Q: How does a small helical binder grip a surface where charged side chains lie beside exposed hydrophobic ones?

A: It must pair charges and cover nonpolar patches in a single pose. The target here is a CBS domain-containing protein from Armatimonadota. All structures and binding outcomes are computational estimates, and none has been measured.

Q: The target sequence is: MSTLADATLRSVPVIDPQTSLDEAIALLEADPLQTVVLVGDEMYMGILNAAMLESSLIPAGADRATLQVGPYVRPTRPLSPETTTQEALAALERKGAPALPVVAGNVYKGVITRAELG

The starting minibinder, 68 residues long, is: MPYLPTPEGIIAEVERLLAETAAASPRDGERLDRLHEQIMTLLIDDRARFGRIPEVRRYADEAMAAVN

Folding the sequences together gives this model.
Amino acid sequence: MSTLADATLRSVPVIDPQTSLDEAIALLEADPLQTVVLVGDEMYMGILNAAMLESSLIPAGADRATLQVGPYVRPTRPLSPETTTQEALAALERKGAPALPVVAGNVYKGVITRAELG
Amino acid sequence: MPYLPTPEGIIAEVERLLAETAAASPRDGERLDRLHEQIMTLLIDDRARFGRIPEVRRYADEAMAAVN
Repeated sequence: MSTLADATLRSVPVIDPQTSLDEAIALLEADPLQTVVLVGDEMYMGILNAAMLESSLIPAGADRATLQVGPYVRPTRPLSPETTTQEALAALERKGAPALPVVAGNVYKGVITRAELG
Repeated sequence: MPYLPTPEGIIAEVERLLAETAAASPRDGERLDRLHEQIMTLLIDDRARFGRIPEVRRYADEAMAAVN
């Protein structure tokens, strides 16, 4: 297998930019990969994972149900169907991420993990 | 390098970052990752703040598709 076009992709929760931070965190914590993907107006906009959440500057004492998730999501550079398996493994390792999004021309396709590349 | 908080200022900064991306080594994944996030952050912000203007929205949507 030479590219992600041939790989099995996994699903994680997909949310929109107006999703409350409280709901986004609940979805993230329930997901086995602790990752959510942001799609707005049918366009990939980024991801949020546990490490990013831990490092985020959520205002102390803020009611998370009143905050929107969008500002806390990273517009992480996605992989593509043309990305080789070797390149995908290197990206996962470099970024220290459990999963990375696969996107073709703004269309979110799913995430890739080391398990699908093994 | 500052950009103006106007649609024109944001576009100028995006185009500067796109030029920097084009000049970057395709093997420098960390730099490409940082440039991508900077560009997308600006485009998402531009779209959110000024996207009621059709020309601004069109530019942002097209640029986002090009970098993804």

Each step mutates the incumbent, the best binder so far. First comes p.Met64Phe, in helix 3, where methionine rests against target Met43. What is the expected effect?

A: It is expected to diminish binding. The ring still meets only target Met43, and binder Asn68 loses its hydrogen bond to target Asn106. The extra bulk apparently finds no new partners.

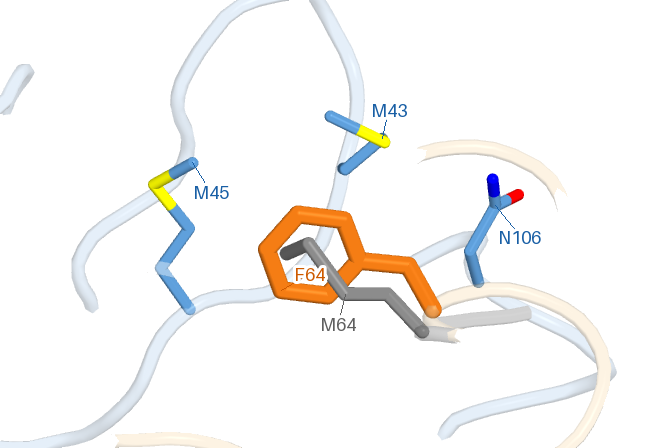
The p.Met64Phe site with target Met43, Met45 and Asn106, showing the old side chain in gray, the new in orange and the target in blue. These views use one predicted model apiece and draw its polar contacts as dashes; the text counts only contacts that most of the models share.

Q: Next, p.Met64Phe joins p.Val56Tyr and, in helix 2, p.Gly29Ser and p.His36Phe. Val56 has no steady contact, Gly29 grazes target Arg77 and Arg94, and His36 lies against target Arg77 and Pro78. Worse or better?

A: Better, by prediction, and all four carry forward. Ser29 makes a backbone hydrogen bond to target Arg77, Phe36 covers target Pro75 through Pro78, and Tyr56 hydrogen-bonds to target Asp41 while touching Met43. Phe64 now nestles among target Tyr44, Pro78, Val103, Gly105 and Asn106. Its value seems to depend on its companions, though no single mutation can take the credit.

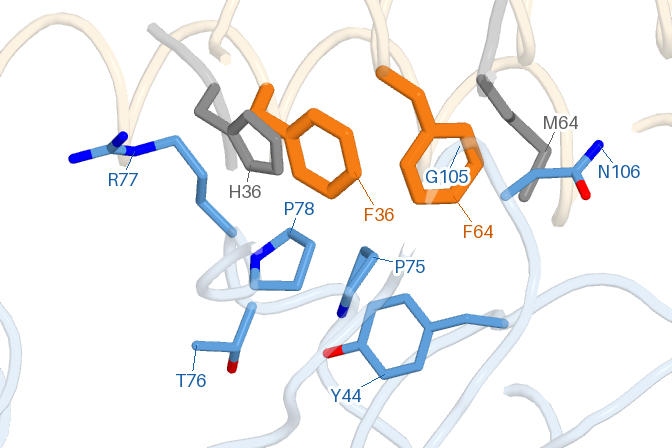
Mutations p.Met64Phe and p.His36Phe near target Tyr44 and Pro75 through Pro78, with the old binder overlaid on the new pose.

Q: Would p.Ser29Asn, p.Asp33Trp, p.Phe64Leu and p.Asn68Met disrupt binding? Ser29 and Phe64 hold those new contacts, Asp33 forms salt bridges with target Arg77, Arg94 and Lys95, and Asn68 brushes target Ser80 and Gly105.

A: Yes, predicted binding is severely disrupted, and no reliable pose emerges. Losing both an acid and a well-seated ring is a plausible cause.

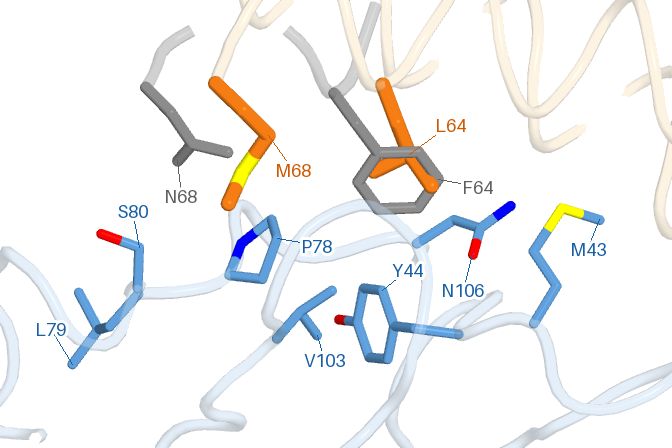
Mutations p.Phe64Leu and p.Asn68Met near target Tyr44, Pro78 and Ser80.

Q: Do p.Glu30Gln, p.Asp33Tyr, p.Phe36Ile and p.Glu37Phe represent an improvement? Glu30 skims target Arg94, Asp33 and Phe36 sit as described, and Glu37 pairs with target Arg74 and touches Pro75.

A: No, a large predicted regression, with the binder's placement uncertain. Three acids vanish opposite a basic surface, which probably hurts.

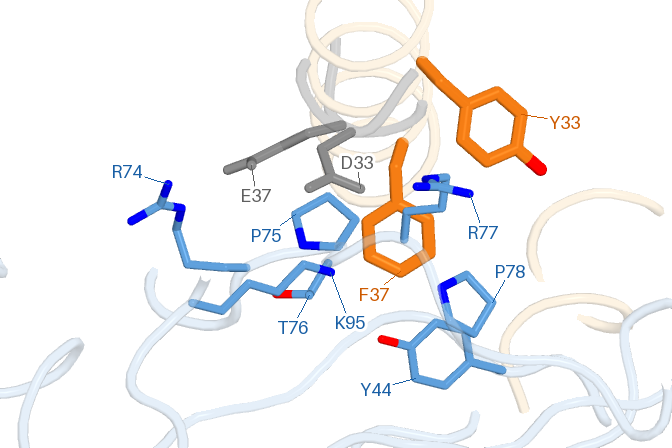
Mutations p.Asp33Tyr and p.Glu37Phe, overlaid on the earlier pose, near target Arg74, Arg77 and Lys95.

Q: Does p.Ser29Tyr alone sacrifice strength, given that serine's backbone bond to target Arg77?

A: No, modelled strength is about preserved. Tyrosine leans on target Arg94 instead, perhaps an even trade. The incumbent keeps serine.

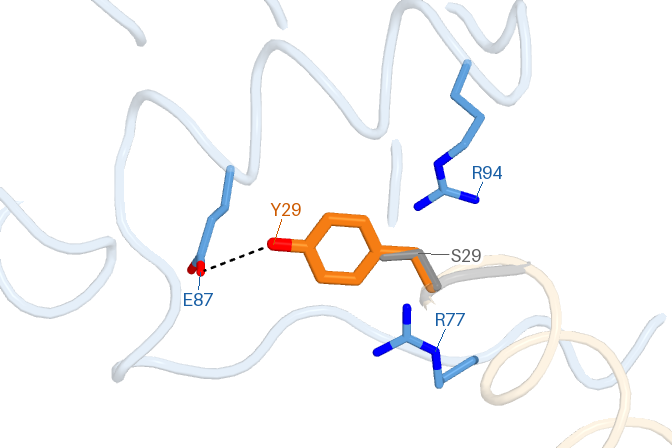
The p.Ser29Tyr site with target Arg77, Glu87 and Arg94.

Q: Phe36 covers target Pro75 through Pro78. Is binding better after p.Phe36Tyr?

A: Not better; essentially unchanged in the prediction, so phenylalanine stays. Tyrosine covers the same stretch, with some contacts shifting elsewhere. The ring seems to matter more than the hydroxyl.

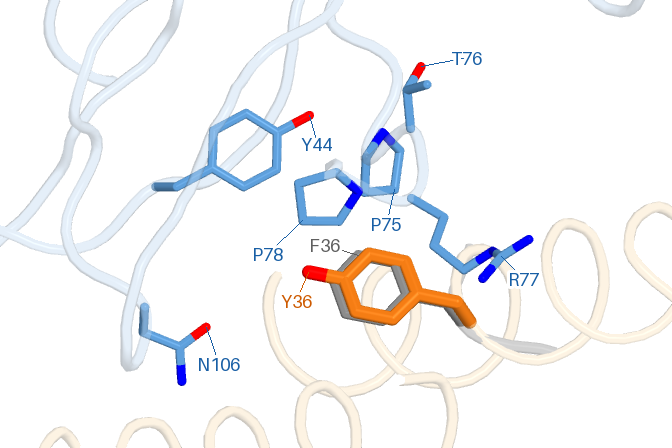
The p.Phe36Tyr site against target Pro75 through Pro78.

Q: What is expected of p.Glu30Asp, where glutamate hardly reaches target Arg94?

A: No appreciable effect is expected, and it is not adopted. Aspartate does form a salt bridge with target Arg94, but an exposed ion pair may barely repay the water it displaces.

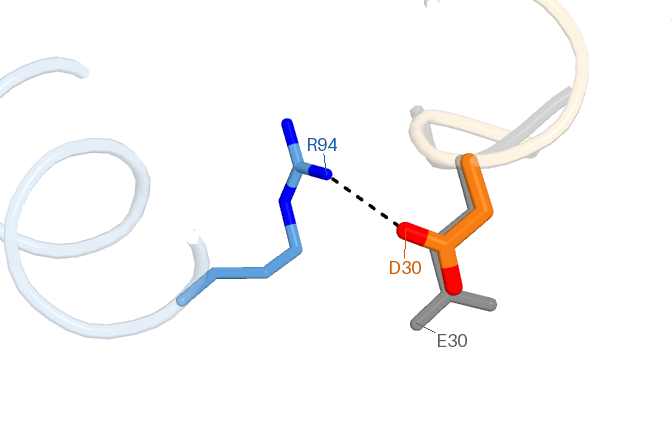
The p.Glu30Asp site and target Arg94.

Q: Would p.Asp33Tyr alone, replacing the partner of target Arg77, Arg94 and Lys95, make the binder worse or better?

A: Far worse, as modelled. Tyrosine touches and hydrogen-bonds to target Arg77, but the salt bridges disappear, as do that arginine's contacts with binder Ser29 and Leu32. A neutral ring apparently cannot replace a carboxylate amid clustered positive charges.

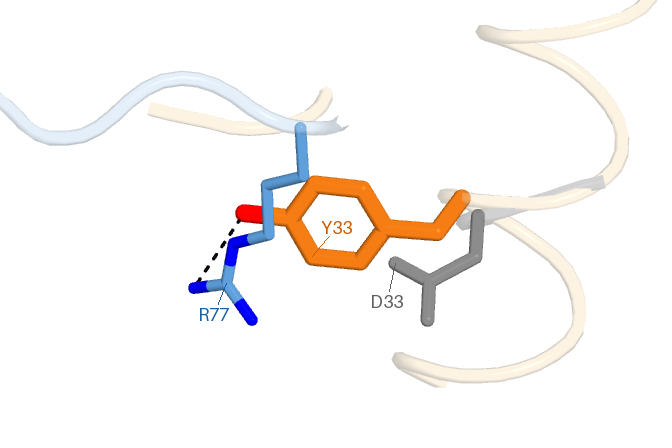
The p.Asp33Tyr site and target Arg77, with the old binder overlaid on the new pose.

Q: Met40, in helix 2, rests on target Pro75. Would p.Met40Phe disrupt binding?

A: Yes, the prediction is much worse. Phenylalanine still touches target Pro75, so the contacts do not explain it. Perhaps the spot needs methionine's flexibility.

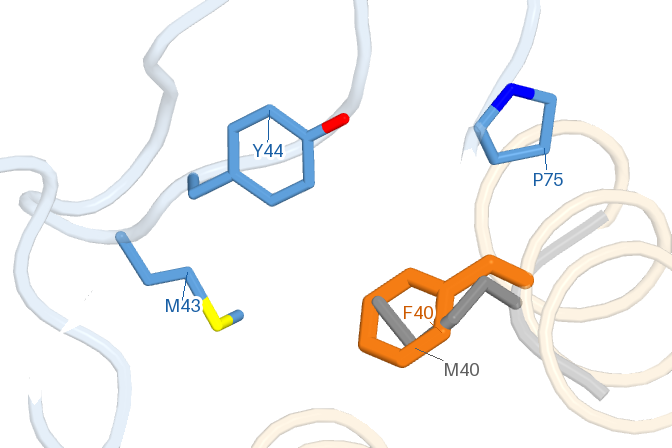
The p.Met40Phe site with target Met43, Tyr44 and Pro75.

Q: Are p.Met1Leu and p.Arg57Thr an improvement? Met1 has no lasting target contact, while Arg57, in helix 3, hydrogen-bonds to the backbone of target Asp41.

A: Yes, a predicted improvement, and both enter the incumbent. Neither new residue steadily touches the target, but binder Asn68 gains a hydrogen bond to target Ser80. Shortening residue 57 might let the helix settle, though the two mutations are not separated.

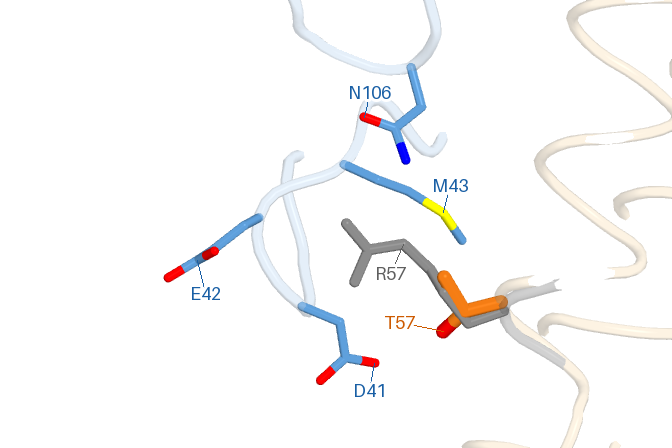
The p.Arg57Thr site with target Asp41, Glu42, Met43 and Asn106.

Q: Does p.Pro7Ala sacrifice strength? That proline lies in helix 1, off the interface.

A: No, computed strength improves, and alanine is kept. It makes no steady target contact either, although binder Thr57 now meets target Met43. Any effect is presumably indirect, perhaps through the binder's fold.

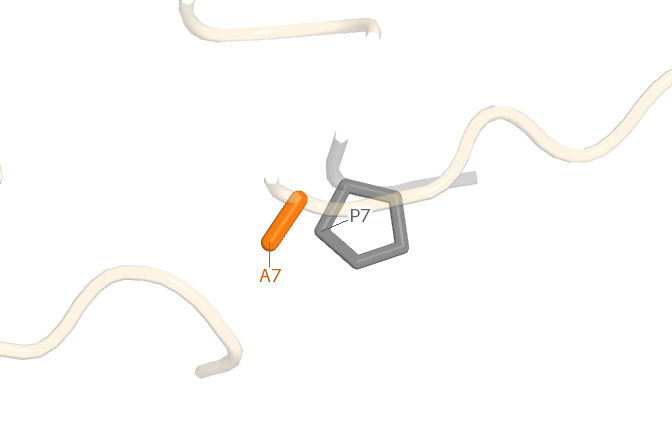
The p.Pro7Ala site, with no target residue near enough to draw.

Q: Is binding better after p.Leu32Arg, p.Phe36Asn, p.Thr57Ile and p.Ala60Val? Leu32 touches target Arg77, Phe36 covers target Pro75 through Pro78, and Thr57 and Ala60 meet target Met43.

A: No, it is predicted to be far worse, without a dependable pose. A positive charge beside target Arg77, a lost ring and crowding at target Met43 could each contribute.

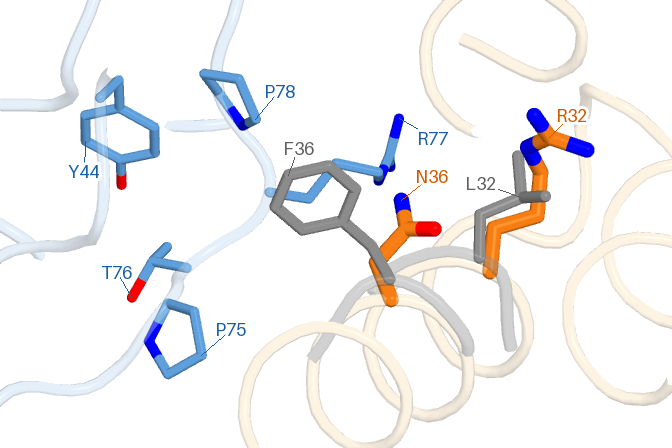
Mutations p.Phe36Asn and p.Leu32Arg, overlaid on the earlier pose, near target Pro75 through Pro78.

Q: Phe64 now touches target Met43, Tyr44, Pro78, Val103, Gly105 and Asn106. What is expected of p.Phe64Leu alone?

A: It is expected to diminish binding greatly. Leucine reaches only target Pro78 and Asn106, and binder Tyr56 loses its hold on target Asp41 and Met43. In this pose, the broad ring seems to fill space that leucine cannot.

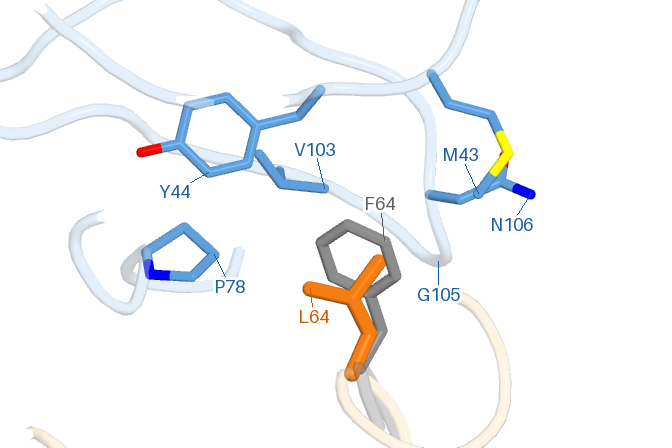
The p.Phe64Leu site among target Met43, Tyr44, Pro78, Val103, Gly105 and Asn106.

Q: Val67, late in helix 3, lies against target Arg77. Is p.Val67Asp worse or better?

A: Much worse in the model, despite a new salt bridge to that arginine. Binder Tyr56 loses its hydrogen bond to target Asp41. Putting a charge in a nonpolar spot may cost more than the pairing returns.

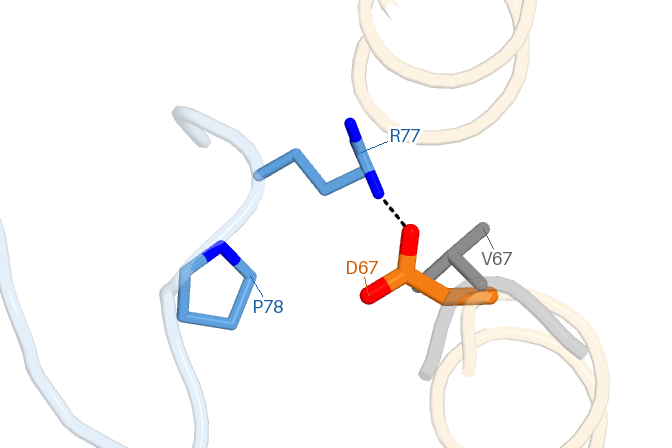
The p.Val67Asp site with target Arg77 and Pro78.

Q: Would p.Asn68Val disrupt binding? This terminal asparagine hydrogen-bonds to target Ser80.

A: Yes, predicted binding weakens. Valine touches target Pro78 and binder Val67 gains a backbone bond to target Arg77, but binder Thr57 leaves target Met43. The new contacts probably do not make up for the amide's lost bond.

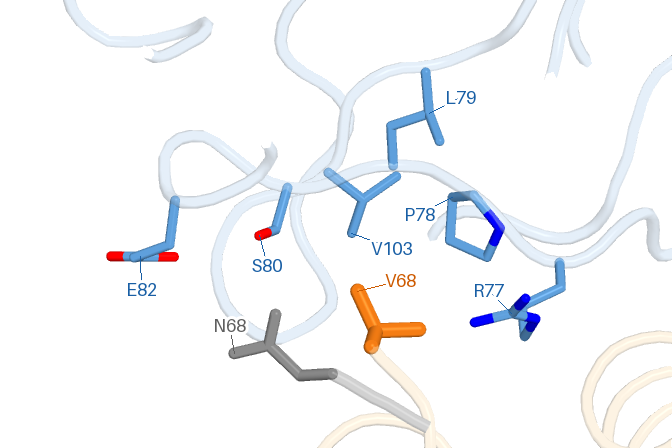
The p.Asn68Val site with target Arg77, Pro78 and Ser80.

Q: Do p.Glu37Leu and p.Arg47Gly improve matters? Glu37 pairs with target Arg74 and touches Pro75 and Thr76, while Arg47 pairs with target Asp41.

A: No, a predicted regression. Leucine rests on target Arg74 and Pro75, and glycine makes no steady contact. Losing both salt bridges is a likely reason, and glycine may also loosen helix 2.

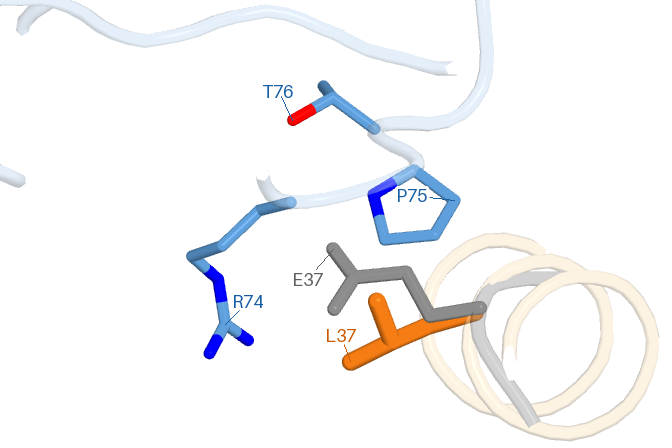
The p.Glu37Leu site with target Arg74, Pro75 and Thr76.

Q: Do p.Asp33Tyr and p.Asn68His together sacrifice strength? The old residues engage the target's basic cluster and Ser80, respectively.

A: Yes, a great deal of predicted strength is lost, and the pose is unresolved. That fits the earlier result for p.Asp33Tyr alone, leaving histidine's share unknown.

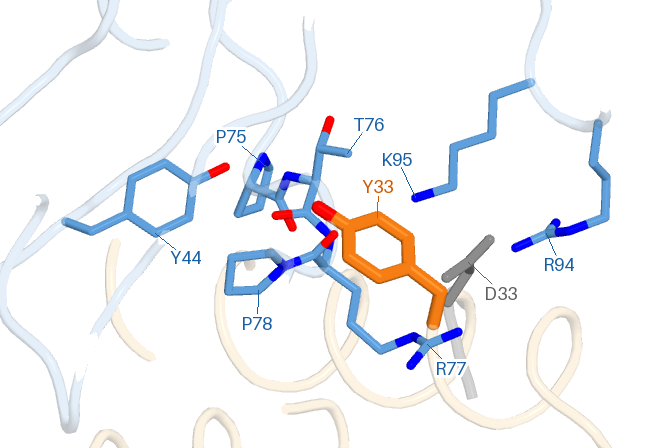
The p.Asp33Tyr site, overlaid on the earlier pose, near target Arg77, Arg94 and Lys95.

Q: Is binding better after p.Leu32Lys, p.Ala60Thr, p.Asp61Glu and p.Phe64Leu? Leu32 touches target Arg77, Ala60 meets target Met43, Asp61 hydrogen-bonds to target Asn106, and Phe64 fills its patch.

A: No, it is computed to be far worse. Lys32 brings like charge near target Arg77, Thr60 only grazes target Asn106, and Glu61 keeps the hydrogen bond. Leu64 again reaches only target Pro78 and Asn106, which might suffice to explain the loss.

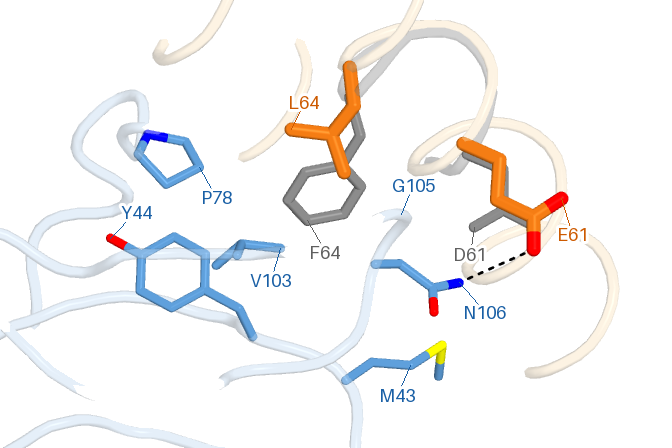
Mutations p.Phe64Leu and p.Asp61Glu near target Tyr44, Pro78 and Asn106.

Q: Which design is best overall?

A: The one carrying p.Met1Leu, p.Pro7Ala, p.Gly29Ser, p.His36Phe, p.Val56Tyr, p.Arg57Thr and p.Met64Phe. It is predicted to bind far better than the start, with a confidently modelled interface.

Its sequence is: LPYLPTAEGIIAEVERLLAETAAASPRDSERLDRLFEQIMTLLIDDRARFGRIPEYTRYADEAFAAVN

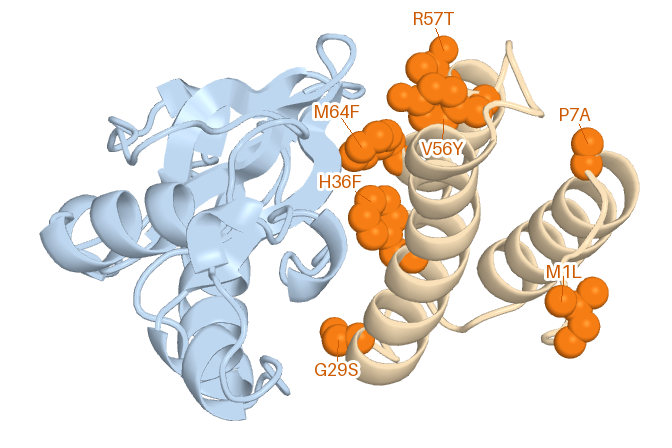
The final complex, with the target pale blue, the binder pale orange and side chains that differ from the start as orange spheres.

Q: What does this target want from a binder?

A: On helix 2, the predictions favor Asp33 facing target Arg77, Arg94 and Lys95, an aromatic ring at 36 over target Pro75 through Pro78, and methionine over phenylalanine at 40. They also lean toward keeping Glu37 and Arg47, opposite target Arg74 and Asp41, though these change only alongside other mutations.

On helix 3, they favor Phe64 against the target's Tyr44, Pro78 and Val103 patch, in company with Phe36 and with Tyr56 at target Asp41 and Met43. Valine suits position 67, and asparagine suits 68, beside target Ser80. Binder positions 29 and 30 appear more tolerant.

The predictions argue against a neutral ring at 33, leucine at 64, an acid at 67 and, less certainly, a positive charge at 32. A new salt bridge alone is no assurance of better predicted binding.